Target, a TIGR03792 family protein from Rhodobacterales: MVIEHLTVRVPLSLQAAYLANDAAIWTATLAAQPGFISKETWRDAATPEMLHLIIRWASRDQWKAVPRATLEATESAFAAALGQSIPIQSCTDLDVLTPVA

Starting antibody Fv: VH: DVQLQESGPSLVKPSQTLSLTCSVTGDSVSRYQWSWIRKFPGNRLEYMGFVEVLDLTKYNPSLKSRISITRDTSKNQYYLDLNSVTTEDTATYYCANGFRDYWGQGTLVTVSA VL: DIVLTQSPATLSVTPGNSVSLSCRASQSIFEFLHWYQQKSHESPRLLIKYATTRESGIPSRFSGSGSGTDFTLSINSVETEDFGMYFCQQTSNVIPTFGGGTKLEIK

In silico complex, binder last:
């Protein structure tokens, strides 16, 4: 299991629209992809404009296999629906470690 | 600390392709969005385009038929290709990521016969 | 396309006096407006991000205000090191664009 950790800066006034469109467009698209497990959105307590998107994948190969055409179409639809360009500030690729029993 | 350095030719002939490299040190090129920006004689700045973390690109509409931005994670570099240049493309070219205030020092490219 | 109009094009000031630089957007960009300084032979330097937030290391004499379409960069008590070009940039909903710049020069 791997984590795709994204950060975005979204002004407080736009966060409701961002979350709604992200759920309806990005999350809905990713949920149809092989290997998708879950997605959560966390707000940074010290910097409330910063949102952390935590996406869990069964494997890195499945995460990286999402078709480029799907990514392009989804981003285009999201930008049109939101009416704003909110770029991803960082992407961190993480392995999930399991404690040894 | 992240550092950016442009490299490439300082002189290009009209109709040729301008190709520049940005070398990134201090972090992975796959972690952030990376852009190319140019400054014309007369101090006008133009945002040319960027490659984002999903490896998707967006280009200035005035350049979209001529511009390509790509990256190579194994070399930790990203690139600008600008096709069919004219003397109007003479400018100082910067690699940059505006989110973290990372800029290269800039490279002057002159387009001249 | 979002057009940013900066005024004045040139601003002459005696050191010690205060100035305000204007940036007007052709449509609302909320607070997605950033200010850069560029001195001769240097790369641009981010001063203010998201209309009002001073970048780390920028002197407190620089401040930003505004939202929507009308934005101002204020420099309180201009110093000789402040002369140069000032650009606004939007990052709202298209390719980021720059304004035409304001040249701050010694009077």
């Amino acid at each position: 299991m791997v984590i795709e950790h994204l950060t975005v800066r979204v002004p407080l006034s736009l966060q409701a629209a961002y979350l709604a469109n992200d759920a309806a467009i990005w999350t809905a698209t990713l949920a149809a992809q092989p290997g998708f497990i879950s997605k959560e959105t966390w707000r940074d307590a010290a910097t409330p404009e910063m949102l952390h998107l935590i996406i869990r994948w069964a494997s890195r190969d499945q995460w990286k296999a999402v078709p480029r055409a799907t990514l392009e179409a989804t981003e285009s639809a999201f930008a049109a629906a939101l009416g704003q360009s909110i770029p991803i500030q960082s992407c961190t690729d993480l392995d999930v470690l399991t404690p040894v029993a | 600390d992240v550092q950016l350095q442009e490299s490439g030719p300082s002189l290009v002939k009209p109709s040729q392709t301008l190709s520049l490299t940005c070398s990134v040190t201090g972090d992975s090129v796959s972690r952030y969005q990376w852009s190319w920006i140019r400054k014309f004689p007369g101090n006008r700045l133009e945002y040319m385009g960027f490659v984002e973390v999903l490896d998707l690109t967006k280009y200035n509409p005035s350049l979209k038929s001529r511009i390509s931005i790509t990256r190579d994670t194994s070399k930790n570099q990203y690139y600008l290709d600008l096709n069919s240049v004219t003397t109007e493309d003479t400018a100082t070219y910067y690699c940059a990521n505006g989110f973290r205030d990372y800029w290269g020092q800039g490279t002057l490219v002159t387009v001249s016969a | 396309d979002i057009v940013l109009t900066q005024s004045p094009a040139t601003l002459s000031v005696t050191p010690g006096n205060s100035v305000s630089l204007s940036c007007r957007a052709s449509q609302s960009i909320f607070e997605f407006l950033h200010w850069y300084q560029q001195k001769s032979h240097e790369s641009p330097r981010l001063l203010i991000k998201y209309a009002t937030t001073r970048e780390s290391g920028i002197p407190s004499r620089f401040s930003g205000s505004g939202s929507g379409t009308d934005f101002t960069l204020s420099i309180n008590s201009v110093e000789t090191e402040d002369f140069g070009m000032y650009f606004c940039q939007q990052t709202s909903n298209v390719i980021p664009t720059f304004g035409g710049g304001t040249k701050l020069e010694i009077k």

The site centres on target residues Gln84 to Thr92, a loop running into a strand. The heavy chain also reaches the target's helical residues Trp26, Arg68, Leu71, Glu72 and Glu75, while the light chain meets its Arg9, Pro11 and Leu14. Numbering is sequential along each chain.

All structures and binding outcomes here are predictions, with no measurements behind them. Each step makes one replacement in the incumbent, the best design so far.

Step 1. Heavy Glu52, in CDR-H2, lies near another negative charge, target Glu75. What does E52A do?

Result: Computed binding goes down sharply, and no reliable complex emerges. Removing an apparent repulsion does not help, and the contacts do not explain why.

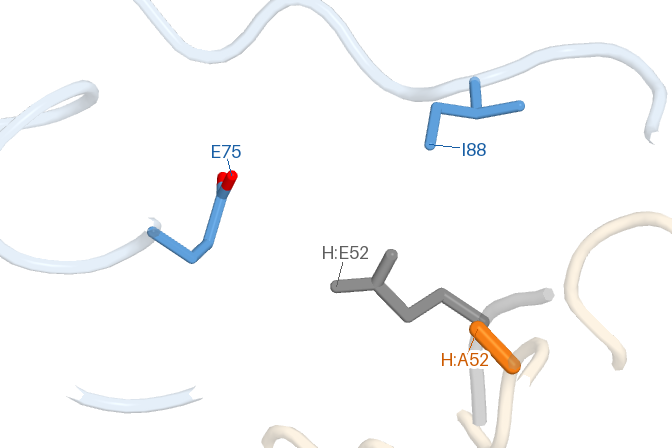
Heavy E52A overlaid on the incumbent's pose near target Glu75 and Ile88, with the old side chain gray, the new one orange and target residues blue. The close-ups each come from a single predicted structure, whose polar contacts are dashed; the text counts only contacts that most of the models share.

Step 2. Heavy Leu56, in CDR-H2, rests against the target's helical Arg68, Leu71 and Glu72. How does the polar replacement L56Q fare?

Result: It underperforms badly in silico, leaving the binding arrangement uncertain. Leucine probably suits a surface formed by target Leu71 and the hydrocarbon stems of its charged neighbours better than an amide does.

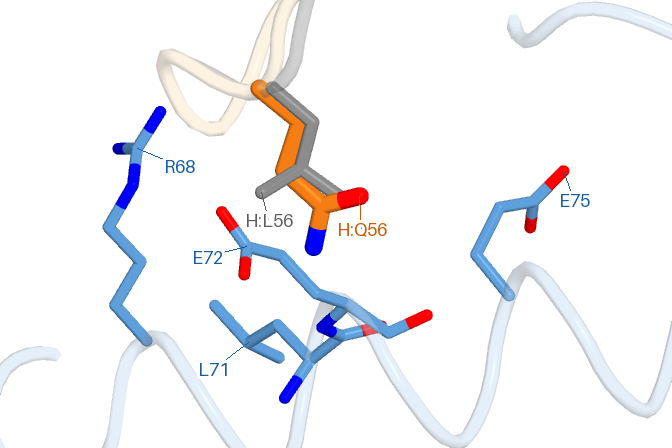
Heavy L56Q overlaid on the incumbent's pose, with target Arg68, Leu71, Glu72 and Glu75.

Step 3. Heavy Arg31, in CDR-H1, pairs backbone to backbone with target Cys91 and hydrogen-bonds to Thr92. What follows from R31H?

Result: It is predicted to be very damaging. Histidine keeps the backbone bond and lies against target Cys91, but the Thr92 bond disappears. Heavy Leu56 also loses target Arg68, and light Lys49 nears the like-charged target Arg9. The shorter side chain may shift the whole fit.

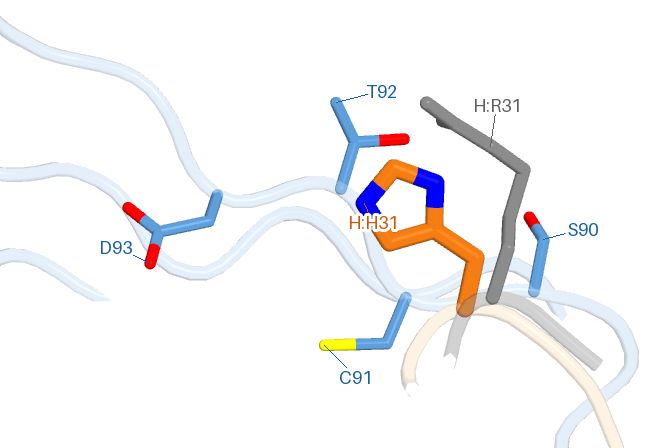
Heavy R31H with target Ser90, Cys91, Thr92 and Asp93.

Step 4. Heavy Gln33, in CDR-H1, only grazes target Pro87 and Ile88. What happens when Q33Y puts a ring there?

Result: Computed binding falls steeply, and the antibody cannot be placed with confidence. Light contact need not mean spare room, and tyrosine may crowd the target loop.

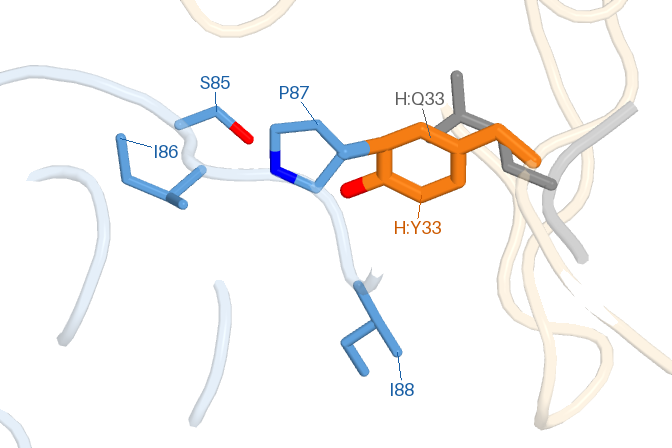
Heavy Q33Y with target Ser85, Ile86, Pro87 and Ile88.

Step 5. Light Glu31, in CDR-L1, sits against target Pro11. How does the hydrophobic replacement E31L compare?

Result: It is predicted to diminish binding greatly, with no dependable structure. Leucine seems a natural partner for proline, so that contact offers no explanation. Glutamate's charge may matter near target Arg9.

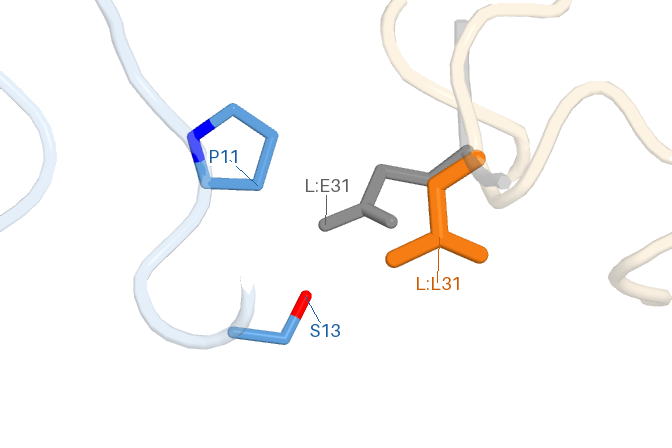
Light E31L overlaid on the incumbent's pose, with target Pro11 and Ser13.

Step 6. Heavy Tyr32, in CDR-H1, leans on Ser90 in the target strand. What comes of enlarging its ring with Y32W?

Result: The variant underperforms by a wide margin in silico and finds no convincing placement. Aromatic character alone appears insufficient, and tyrosine's shape or hydroxyl may be needed.

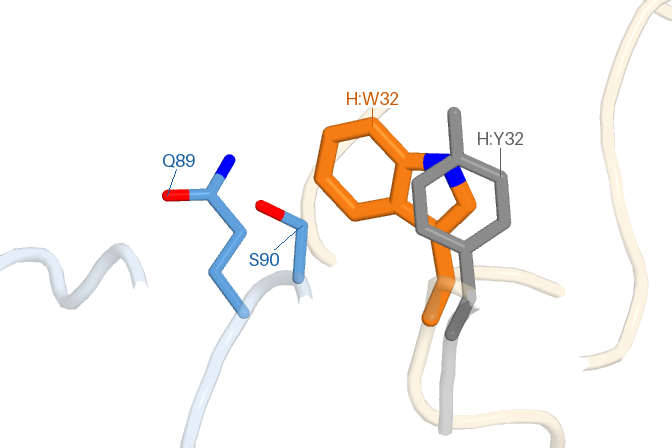
Heavy Y32W with target Gln89 and Ser90.

Step 7. Light Phe30, in CDR-L1, contacts target Leu14 and Gln84. What does the added hydroxyl of F30Y do?

Result: It is predicted to be tolerated, with binding about level, so the starting design stays. Tyrosine only brushes target Gln84 and leaves Leu14, suggesting that this packing contributes little.

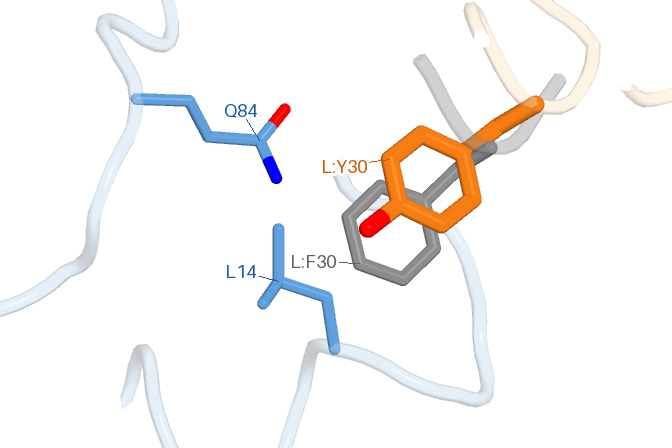
Light F30Y with target Leu14 and Gln84.

Step 8. Heavy Leu56 touches target Glu72 as well as Arg68 and Leu71. How does a positive charge, L56R, fare there?

Result: Computed binding drops far below the incumbent's, without a trustworthy complex. Any attraction to target Glu72 may be outweighed by repulsion from Arg68 and poorer hydrophobic packing.

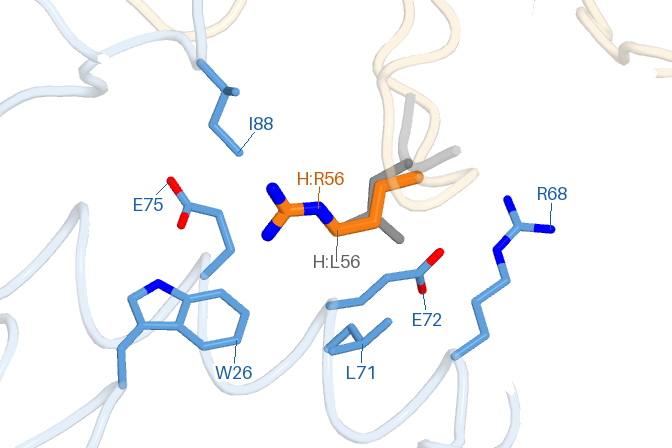
Heavy L56R with target Trp26, Arg68, Leu71, Glu72, Glu75 and Ile88.

Step 9. Light Asn93, in CDR-L3, makes glancing contact with target Ser85. What is the effect of N93L?

Result: It outperforms the starting design in silico and becomes the incumbent. Leucine still only skims target Ser85, but neighbouring light Ser92 gains a backbone hydrogen bond to target Gln84. The benefit may therefore come from how the loop sits.

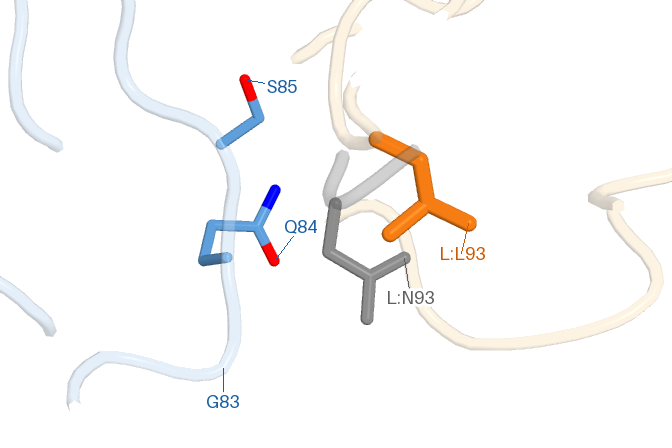
Light N93L with target Gly83, Gln84 and Ser85.

Step 10. With light N93L carried forward, what happens if heavy Leu56, lying along the target helix at Leu71 and Glu72, turns aromatic through L56Y?

Result: A large loss of binding is predicted, and the pose is unresolved. With glutamine and arginine also faring poorly, this patch seems to prefer a compact aliphatic side chain.

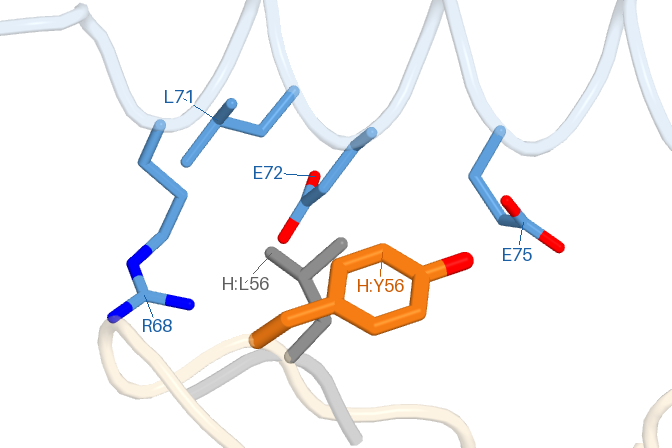
Heavy L56Y with target Arg68, Leu71, Glu72 and Glu75.

Step 11. Heavy Phe99, in CDR-H3, covers target Pro87 and Gln89 in the incumbent. How does the smaller, more polar ring of F99H perform?

Result: Computed binding goes down. Histidine retains target Gln89 but loses Pro87, whose nonpolar ring probably pairs better with phenylalanine's broad face.

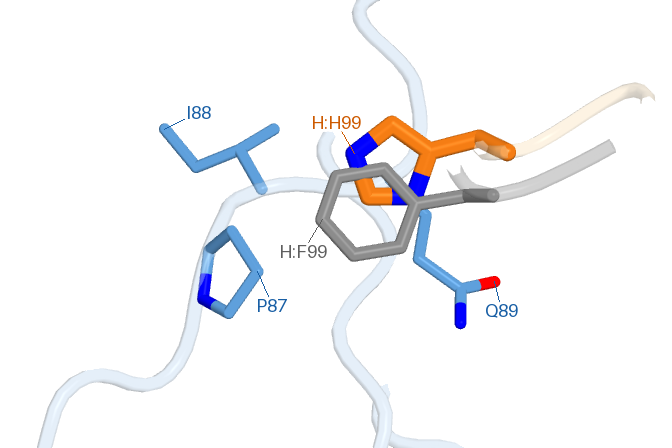
Heavy F99H with target Pro87, Ile88 and Gln89.

Step 12. Heavy Arg31 hydrogen-bonds to target Cys91 and Thr92. What about R31M, which offers a long but uncharged side chain?

Result: The replacement is predicted to be severely damaging, and no clear binding mode remains. Together with histidine's outcome, this suggests that the position needs arginine's combination of reach, charge and hydrogen-bond donors.

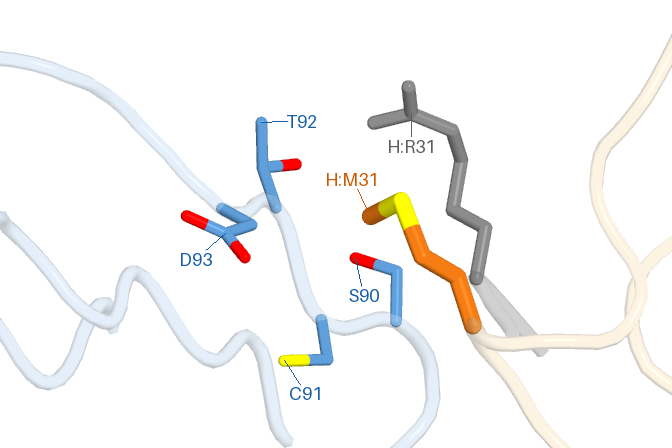
Heavy R31M overlaid on the incumbent's pose, with target Ser90, Cys91, Thr92 and Asp93.

Step 13. In the incumbent carrying light N93L, light Phe30 rests on target Gln84 alone. What does F30Y do in this setting?

Result: Computed binding is essentially unchanged, and the incumbent stands. Tyrosine meets target Leu14 and Gln84, light Phe32 picks up target Gln84, and light Glu31 no longer lies near the like-charged target Glu49. Better-looking contacts need not bring a predicted gain.

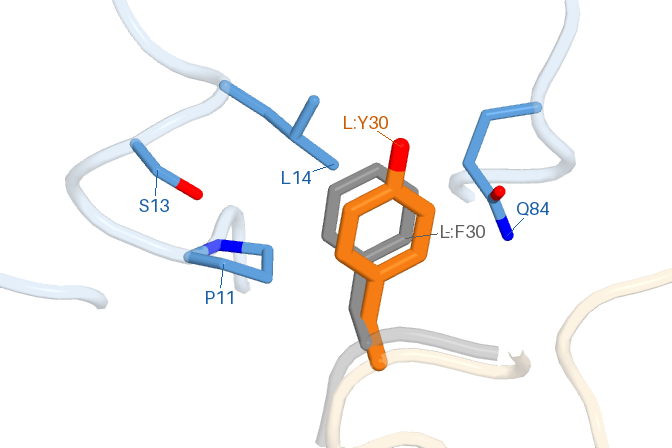
Light F30Y with target Pro11, Ser13, Leu14 and Gln84.

Step 14. Light Phe32, in CDR-L1, nestles against target Pro11 and Ile86. How does F32I, trading the ring for a branched chain, compare?

Result: It underperforms heavily in silico. Isoleucine holds no consistent contact with the target. Light Ser92 loses its hydrogen bonding to target Gln84, and light Glu31 loses a salt bridge it makes to target Arg9 in the incumbent. The ring probably spans a gap that isoleucine cannot, steadying nearby contacts.

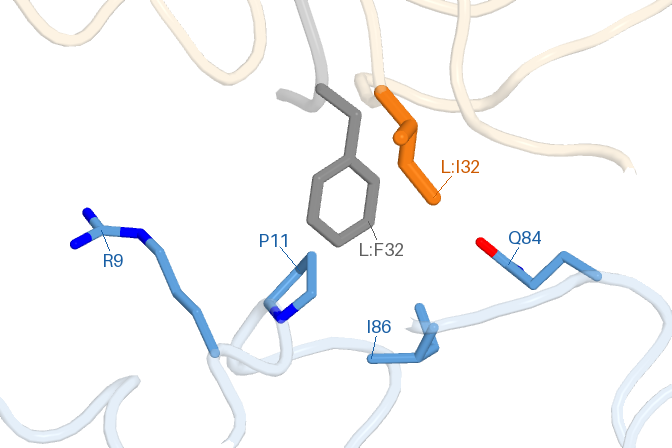
Light F32I with target Arg9, Pro11, Gln84 and Ile86.

Step 15. Light Thr91, in CDR-L3, scarcely reaches target Ser85. What follows when T91S removes a methyl group?

Result: This is predicted to boost binding, and the variant becomes the incumbent. Serine's own contact stays marginal. Elsewhere, light Phe32 gains target Leu14 and heavy Lys58 forms a salt bridge with target Glu75, although heavy Glu52 also approaches that negative charge. Light Glu31 loses both its bridge to target Arg9 and its proximity to target Glu49. The smaller side chain may let the antibody settle differently.

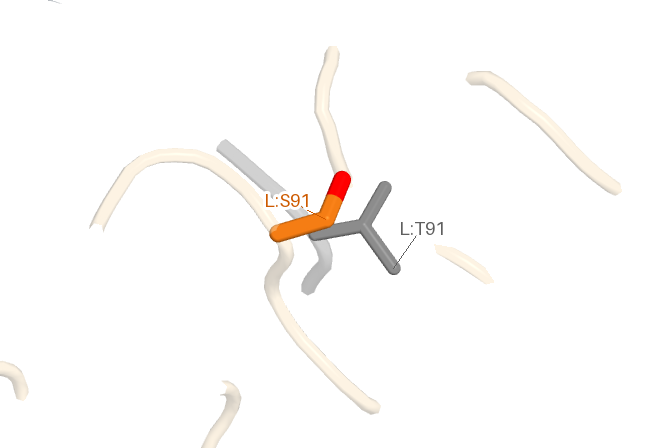
Light T91S, with no target residue close enough to be drawn.

Step 16. With light N93L+T91S in place, heavy Tyr32 still lies against target Ser90. What does the aliphatic replacement Y32I do?

Result: Computed binding goes down drastically, with no credible arrangement of the partners. Since neither tryptophan nor isoleucine substitutes, tyrosine's particular shape or polarity probably matters.

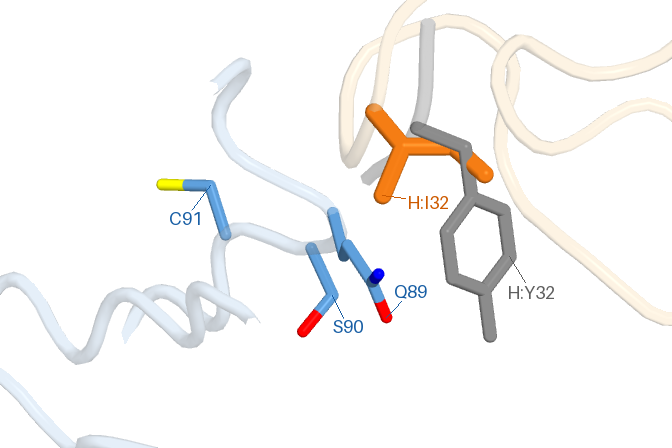
Heavy Y32I overlaid on the incumbent's pose, with target Gln89, Ser90 and Cys91.

The best design overall carries light N93L+T91S. It outperforms the starting design in silico, and its interface is predicted with moderate confidence.

Final design: VH: DVQLQESGPSLVKPSQTLSLTCSVTGDSVSRYQWSWIRKFPGNRLEYMGFVEVLDLTKYNPSLKSRISITRDTSKNQYYLDLNSVTTEDTATYYCANGFRDYWGQGTLVTVSA VL: DIVLTQSPATLSVTPGNSVSLSCRASQSIFEFLHWYQQKSHESPRLLIKYATTRESGIPSRFSGSGSGTDFTLSINSVETEDFGMYFCQQSSLVIPTFGGGTKLEIK

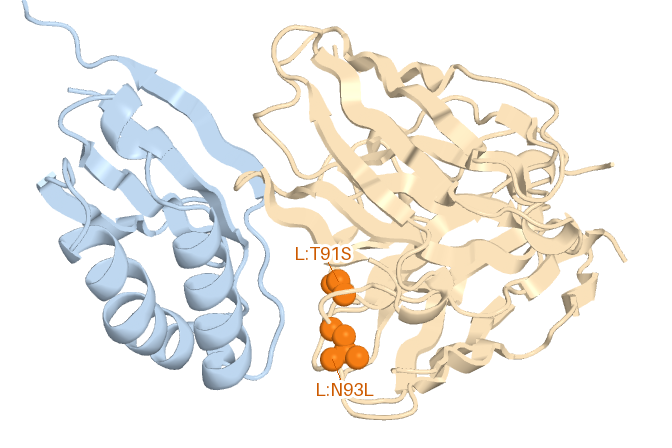
The whole final complex, with the target pale blue, the binder pale orange and the side chains of light N93L+T91S as orange spheres.

Against this target, the predictions favor heavy Arg31 hydrogen-bonding along the strand, with heavy Tyr32 beside it. They favor phenylalanine at heavy 99 over target Pro87, and at light 32 against target Pro11, Leu14 and Ile86. On the helix around target Leu71, they prefer heavy Leu56 to the polar, charged and aromatic alternatives tried.

The modelled interface also uses heavy Val53 and Leu54 around target Ile88, salt bridges from heavy Asp55 and Lys58 to target Arg68 and Glu75 respectively, and hydrogen bonds from light Ser92 to target Gln84 and Ser85. No replacement tests these positions.

The predicted gains lie on either side of light Ser92, with a small serine at 91 and leucine at 93, both apparently acting indirectly. Light 30 accepts phenylalanine or tyrosine. The predictions argue against putting a bulky ring at heavy 33, exchanging the central aromatics for other shapes, or making heavy Glu52 or light Glu31 nonpolar merely because their nearest contacts seem to invite it.